The target is an alpha-glucosidase C-terminal domain-containing protein from Faecalibacillus.

Target sequence: MTLGKYELIMKDDENIYAYKRLYKDEEMIVYCNFSNQEVSYDASILKNEKILIQNYEKHQKGTLKPYESIVFYQKSRA

Starting nanobody, numbered sequentially along the chain: QVQLQESGGGLVQAGGSLRLSCAASGNPDLIGLLGWYRQAPGKEREFVAAITYNGRTRYADSVKGRFTISRDNAKNTVYLQMNSLKPEDTAVYYCASLFGIYWGQGTQVTVSS

Predicted complex (target, then binder):
């Protein structure tokens, strides 16, 4: 709870584990596909994002490949 | 950035048990999903198990029922309890964050017949 305060998002999705961390006017958003199938995620919260790190060479916005993890960074007020 | 340090590997007889630990440090934003992979000589690294910060788990079919992953969030440490070990479980075991964005150095597990 108190350590690294993870704000879970998409909590009801059985295949996706996602969370964000807020730092004043900045946020990091993490998406992980826990399945062996391609899945879709709602990208509407990504307004002015940059990819910080990922485990695939390329990312298609709104889609996660099997076991894809990706970390986004953005300003909270784009 | 994240540092992952494995411990607990060693030599064990078939049918035995071993518990691996992985201490995670660095950016707490990047350790929300932790897991284990393994690599036997001459084989590709393969997924073993993963656990989320809130306790969701996933296991490879080859280890289901024998291995248990758990984590202590206060210590940022993930554990792999390995029971009923087989010679086929012999490998270097790697801790990983976010399905392999960051990796530990590995710890050797050798199961003798």
């Amino acid at each position: 709870m108190t350590l690294g305060k993870y704000e879970l998002i998409m909590k009801d999705d059985e295949n996706i584990y996602a969370y964000k961390r807020l730092y004043k006017d900045e946020e990091m958003i993490v998406y992980c596909n826990f399945s062996n199938q391609e899945v879709s995620y709602d990208a509407s919260i990504l307004k002015n994002e940059k990819i910080l790190i990922q485990n695939y060479e390329k990312h298609q916005k709104g889609t996660l490949k099997p076991y894809e993890s990706i970390v986004f960074y953005q300003k909270s007020r784009a | 950035q994240v540092q992952l340090q494995e411990s607990g590997g060693g030599l064990v007889q078939a049918g035995g048990s071993l518990r691996l630990s992985c201490a995670a440090s660095g950016n707490p934003d990047l350790i929300g999903l932790l897991g284990w992979y393994r690599q036997a000589p001459g084989k590709e690294r393969e997924f073993v198990a993963a656990i989320t910060y809130n306790g969701r788990t996933r296991y490879a079919d080859s280890v289901k029922g024998r291995f248990t992953i758990s984590r202590d969030n206060a210590k940022n440490t993930v554990y792999l309890q390995m029971n009923s070990l087989k010679p086929e479980d012999t490998a270097v075991y790697y801790c990983a964050s976010l399905f392999g964005i960051y990796w530990g150095q590995g710890t050797q597990v050798t199961v003798s017949s």

All structures and binding effects here are computed predictions, and none has been tested experimentally.

## Design 1: A50R+T52D

Predicted affinity after A50R+T52D stands far below that of the incumbent, which is the starting nanobody. In the incumbent's CDR2, A50 grazes target F34, while T52 rests against target Y17 and F34. The variant gives no reliable bound structure, so its contacts can't be read. Placing charges beside these aromatic rings is plausibly costly, but neither substitution can be singled out.

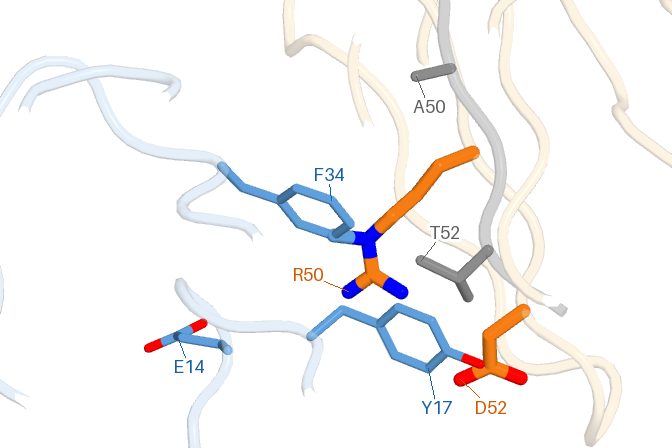
A50R+T52D near target E14, Y17 and F34, with old side chains in gray, new ones in orange and target residues in blue. Each close-up shows one of several predicted models, with close polar atoms joined by dashes; the text follows the consensus of the predictions, so the two can differ.

## Design 2: N54E+F99L

The N54E+F99L variant is a stronger predicted binder than the incumbent. In CDR2, N54 only brushes target L8 and Y17, whereas the longer glutamate packs against target Y6 and hydrogen-bonds to it. In CDR3, L99 keeps the phenylalanine's packing on target C32, F34 and Y67 and its backbone hydrogen bond to target N55.

Binder L30, F47 and L98 also pick up packing on target M28, Y67 and C32, respectively. The gain could come from the glutamate's reach, a better fit around the smaller leucine, or both. The pair carries forward.

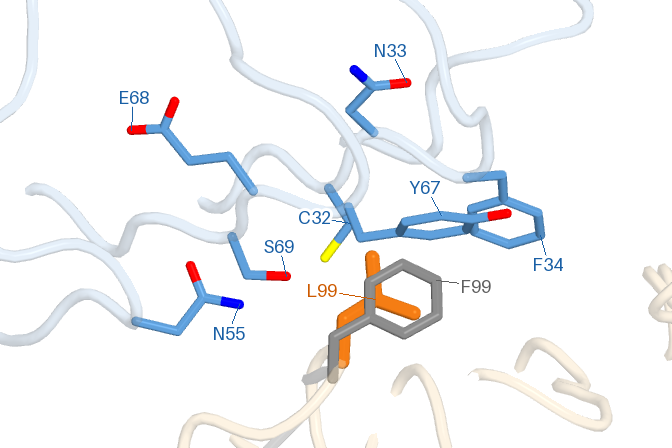
F99L with target C32, F34, N55 and Y67.

## Design 3: I51M

Introduced into the incumbent, I51M produces no net change in predicted binding. Neither isoleucine nor methionine makes a lasting target contact from this CDR2 position, so a neutral hydrophobic swap makes sense. I51 stays.

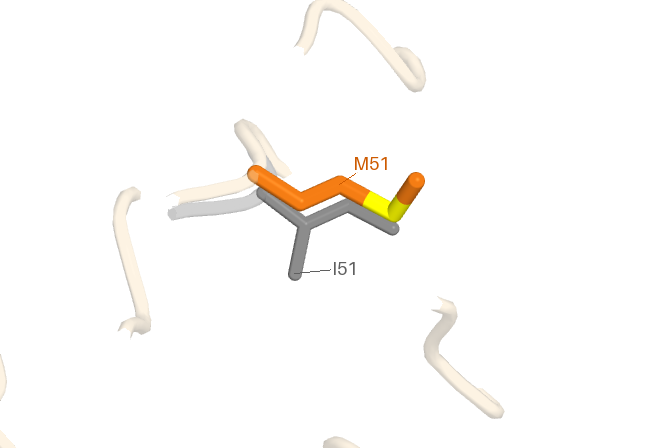
I51M, with no target residue close enough to draw.

## Design 4: R58L

With R58L, predicted affinity falls below the incumbent's. This CDR2 arginine packs on target F34 and hydrogen-bonds to the backbone of target E14 and F34. Leucine preserves the packing but has no side-chain donor for those bonds, which probably explains the loss. Binder F47 also leaves target Y67, and new bonds from the backbone of binder G32 to target Y17 and Y19 don't compensate.

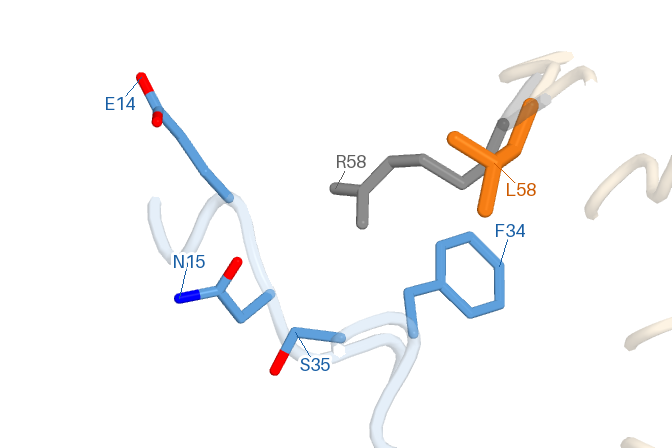
R58L beside target E14, N15, F34 and S35.

## Design 5: I101D

The I101D variant is predicted to be a far weaker binder than the incumbent. I101, in CDR3, lies against target I53, Q54, N55 and S69. With aspartate there, no dependable pose emerges. The likely problem is that it removes nonpolar surface and puts a charge where it would have to give up surrounding water.

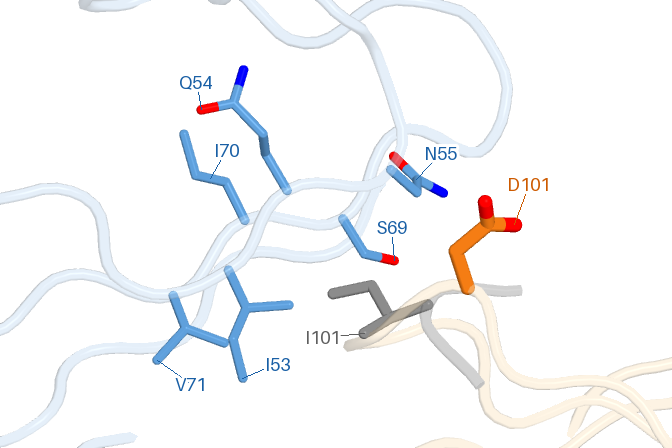
I101D near target I53, Q54, N55 and S69.

## Design 6: I101S

In the incumbent, I101S produces a loss in predicted binding. Serine hydrogen-bonds to target S69 but gives up the isoleucine's packing. Binder L98 also loses target C32, and binder R56 its bond to the target E14 backbone, although binder L30 gains target I53. A small neutral group seems easier to accommodate than aspartate, yet a poor replacement for a well-fitted hydrocarbon. I101 stays.

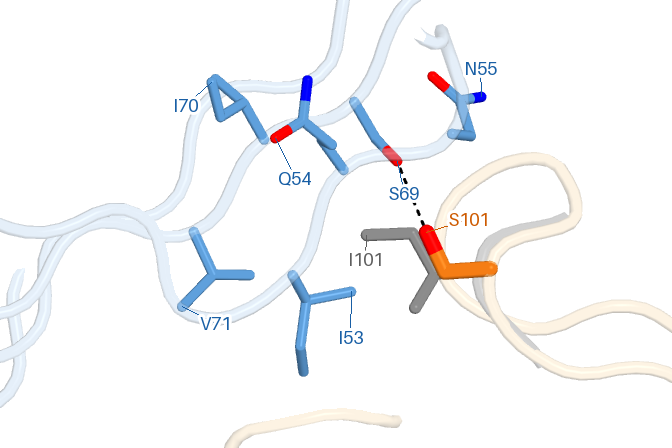
I101S near target I53, Q54, N55 and S69.

## Design 7: L33F+Y102D

Modeled affinity after L33F+Y102D stands far below the incumbent's. In CDR1, F33 touches the same target residues as leucine does: Y17, C32 and F34. In CDR3, Y102 packs on target I53, while aspartate finds no steady partner. Binder F47 also loses target Y67, and binder R56 its bond to the target D13 backbone. The missing tyrosine is the more visible change, but this design alone can't divide the blame.

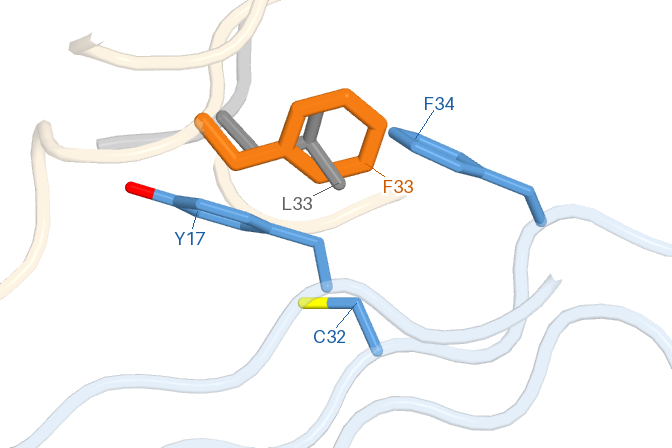
L33F among target Y17, C32 and F34.

## Design 8: Y53F

The Y53F variant is about the same as the incumbent in predicted binding. In the incumbent, this CDR2 tyrosine only skims target Y17, and phenylalanine does likewise. The hydroxyl apparently contributes little in this pose. Y53 is retained.

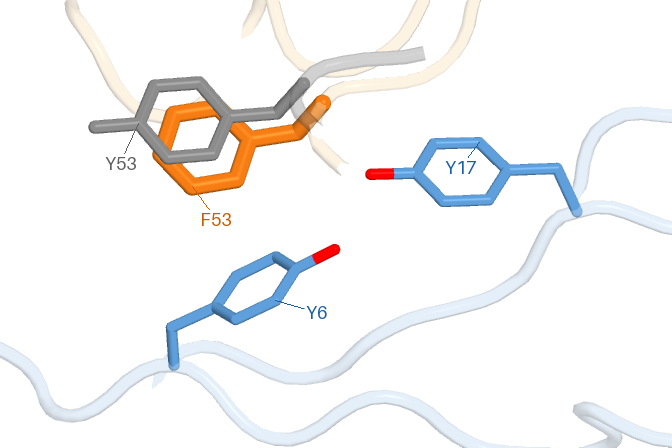
Y53F near target Y6 and Y17.

## Design 9: L33F

Introduced alone, L33F produces a loss in predicted binding. The ring again packs on target Y17, C32 and F34, but binder T52 loses target F34 and binder R56 loses its bond to the target E14 backbone. That suggests a space suited to leucine, where extra bulk disturbs CDR2. The drop is smaller than in design 7, implying that Y102D adds harm of its own there.

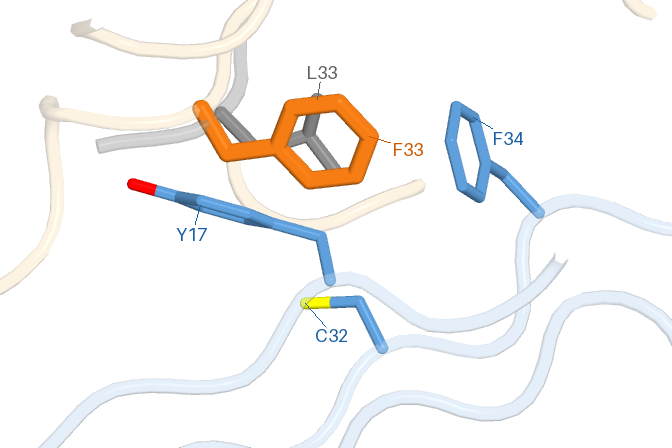
L33F alone, with target Y17, C32 and F34.

## Design 10: Y53I+I101H

Predicted affinity after Y53I+I101H is far below that of the incumbent. Isoleucine at binder position 53 packs on target Y6, where tyrosine merely grazes target Y17. H101 keeps contact with target I53 but loses Q54, N55 and S69. Binder L98 also comes off target V30 and C32, and binder F47 off target Y67.

A flat, polar imidazole may sit badly in the isoleucine's place and loosen CDR3. That fits the other results at 101, though neither substitution is isolated here.

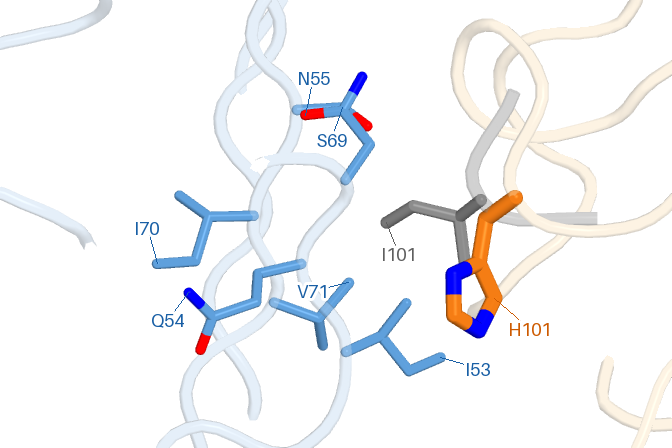
I101H near target I53, Q54, N55 and S69.

## Design 11: T52G

The T52G variant is a stronger predicted binder than the incumbent. Threonine's packing on target Y17 and F34 disappears, and glycine is only just within reach of Y17. The gains are nearby: binder Y53 packs on target Y6 and bonds through its backbone to target Y17, while the backbone of binder G32 bonds to target Y19. Binder E54 loses its hydrogen bond to target Y6.

Removing a branched side chain probably gives CDR2 the room or flexibility to settle against these tyrosines. T52G carries forward.

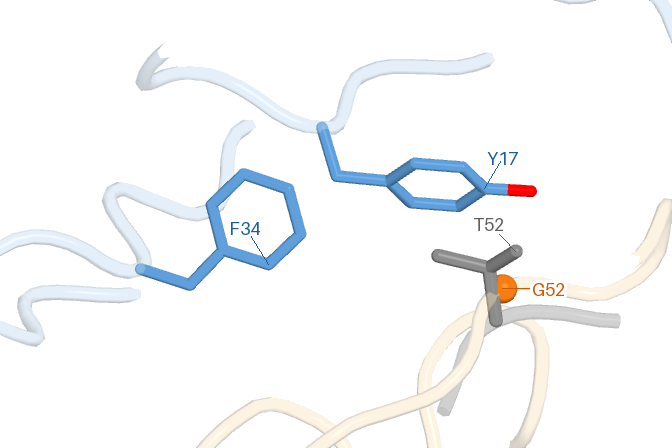
T52G beside target Y17 and F34.

## Design 12: R58Q

Introduced into this new incumbent, R58Q leaves predicted binding essentially unchanged. Glutamine keeps the packing on target F34 and the hydrogen bond to the target E14 backbone, while dropping arginine's bonds to target N15 and the F34 backbone. Set beside R58L, this suggests that a flexible donor reaching E14 matters more than positive charge. R58 stays.

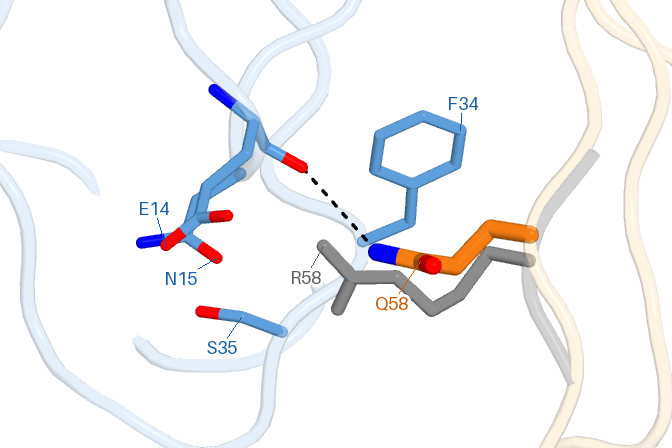
R58Q beside target E14, N15, F34 and S35.

## Design 13: R56I

After R56I, predicted affinity stands below the incumbent's. R56, in CDR2, hydrogen-bonds to the backbone of target D13, E14 and I16 and packs on target Y17 and F34. Isoleucine retains only the Y17 contact, and binder R58 loses its bond to target N15. Exposed backbone carbonyls suit arginine's long reach and multiple donors, so losing that network is the likely cost.

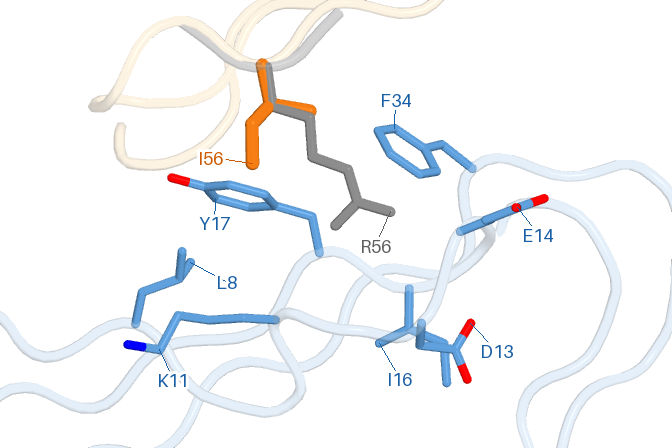
R56I near target D13, E14, I16, Y17 and F34.

## Design 14: R58H

The R58H variant is a weaker predicted binder than the incumbent. Histidine packs on target F34 but makes none of arginine's hydrogen bonds to target E14, N15 or F34. Binder A50 gains contact with target F34 without making up the difference. Histidine can donate hydrogen bonds, but its short, rigid side chain presumably can't position a donor as glutamine does.

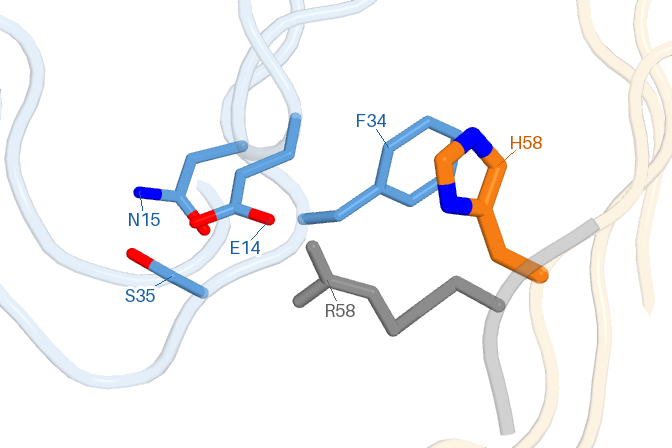
R58H beside target E14, N15, F34 and S35.

## Design 15: Y53L

In the incumbent, Y53L produces no net change in predicted binding. Leucine reproduces both the tyrosine's packing on target Y6 and its backbone hydrogen bond to target Y17. Together with Y53F, this suggests that neither the hydroxyl nor the ring is essential. Y53 remains.

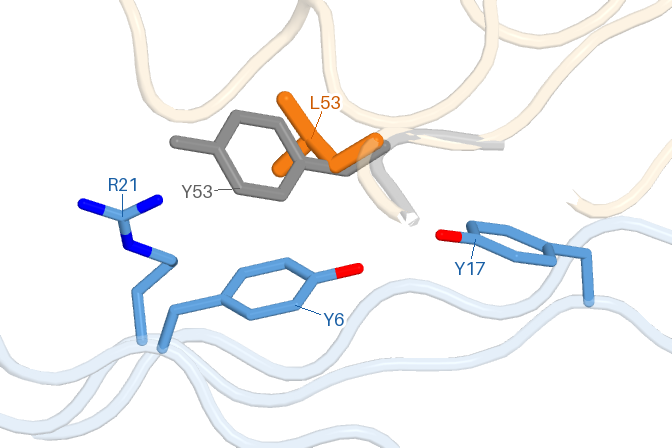
Y53L near target Y6, Y17 and R21.

## Design 16: L98I

Modeled affinity after L98I stands below the incumbent's. L98, in CDR3, packs on target V30 and C32, and its backbone bonds to target S69. Isoleucine keeps C32 and S69 but loses V30. Although the side chains are isomers, branching nearer the backbone seems to fit this strand surface less well. New contacts from binder P28 to target R21 and binder L30 to target I53 don't offset it.

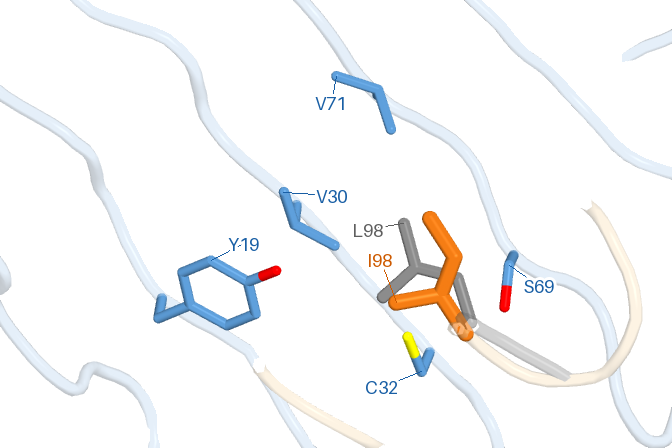
L98I near target V30, C32 and S69.

## Design 17: G32M

The G32M variant is predicted to bind more strongly than the incumbent. This CDR1 glycine offers only a backbone hydrogen bond to target Y19. Methionine trades that for packing on target M1, Y6 and Y19, its flexible nonpolar chain likely filling space that glycine leaves empty. This seems to outweigh the packing lost by binder P28, Y53 and R56 on target L3, Y6 and Y17, respectively. G32M carries forward.

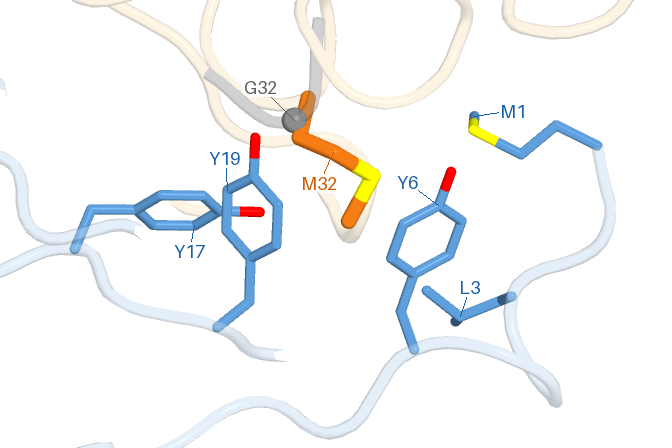
G32M among target M1, L3, Y6, Y17 and Y19.

## Design 18: R58Y

Introduced into the incumbent, R58Y produces a large loss in predicted binding. Here arginine hydrogen-bonds to target N15 and the E14 backbone and packs on target F34 and S35. Tyrosine packs on target Y17 and F34 but makes no hydrogen bonds.

Binder R56 also loses its bonds to the target E14 and I16 backbone and its packing on target F34, even as binder F47 and A50 gain contact with F34. The bulky ring probably displaces its neighbor, which would explain why it fares worse than leucine or histidine.

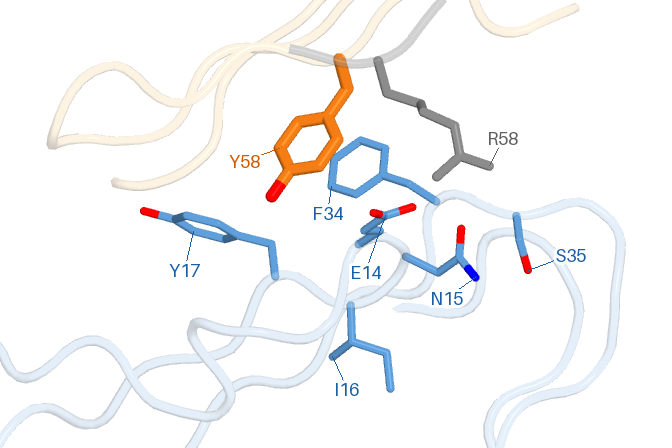
R58Y near target E14, N15, I16, Y17, F34 and S35.

## The resulting binder

The best design overall is design 17, which carries G32M+T52G+N54E+F99L and is predicted to bind far better than the starting nanobody, with a confidently modeled interface.

Final sequence: QVQLQESGGGLVQAGGSLRLSCAASGNPDLIMLLGWYRQAPGKEREFVAAIGYEGRTRYADSVKGRFTISRDNAKNTVYLQMNSLKPEDTAVYYCASLLGIYWGQGTQVTVSS

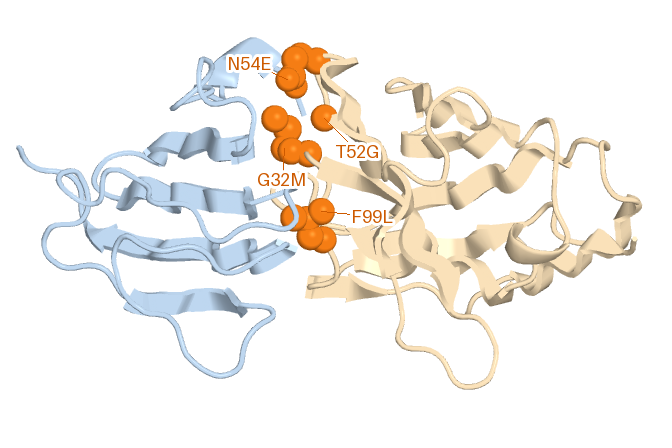
The final complex, with the target in pale blue, the binder in pale orange and side chains that differ from the start as orange spheres.

The predictions favor closely fitted aliphatic side chains on the target's hydrophobic surface. Binder M32 covers target M1, Y6 and Y19, and binder L33 sits against target Y17, C32 and F34. From CDR3, L98 covers target V30 and C32, L99 covers target C32, F34 and Y67, and I101 lies along target I53, Q54, N55 and S69. Binder Y102 adds packing on target I53, and framework F47 on target Y67.

Around the target's D13 to I16 stretch, the models favor long, flexible hydrogen-bond donors: arginine at binder position 56, and arginine or glutamine at 58. Glycine is preferred at binder position 52, while 51 and 53 accept some hydrophobic swaps. In the final model, binder E54 hydrogen-bonds to target Y17, though its benefit is never separated from that of L99. Binder D29 forms a salt bridge with target R21 and bonds to target Y6, Y19 and Y23, but is never varied.

The predictions argue against polar or charged residues at binder position 101, phenylalanine at 33, isoleucine at 56 or 98, and leucine or rings at 58. Charges at 50 and 52 together also fare badly, as does aspartate at 102 alongside L33F.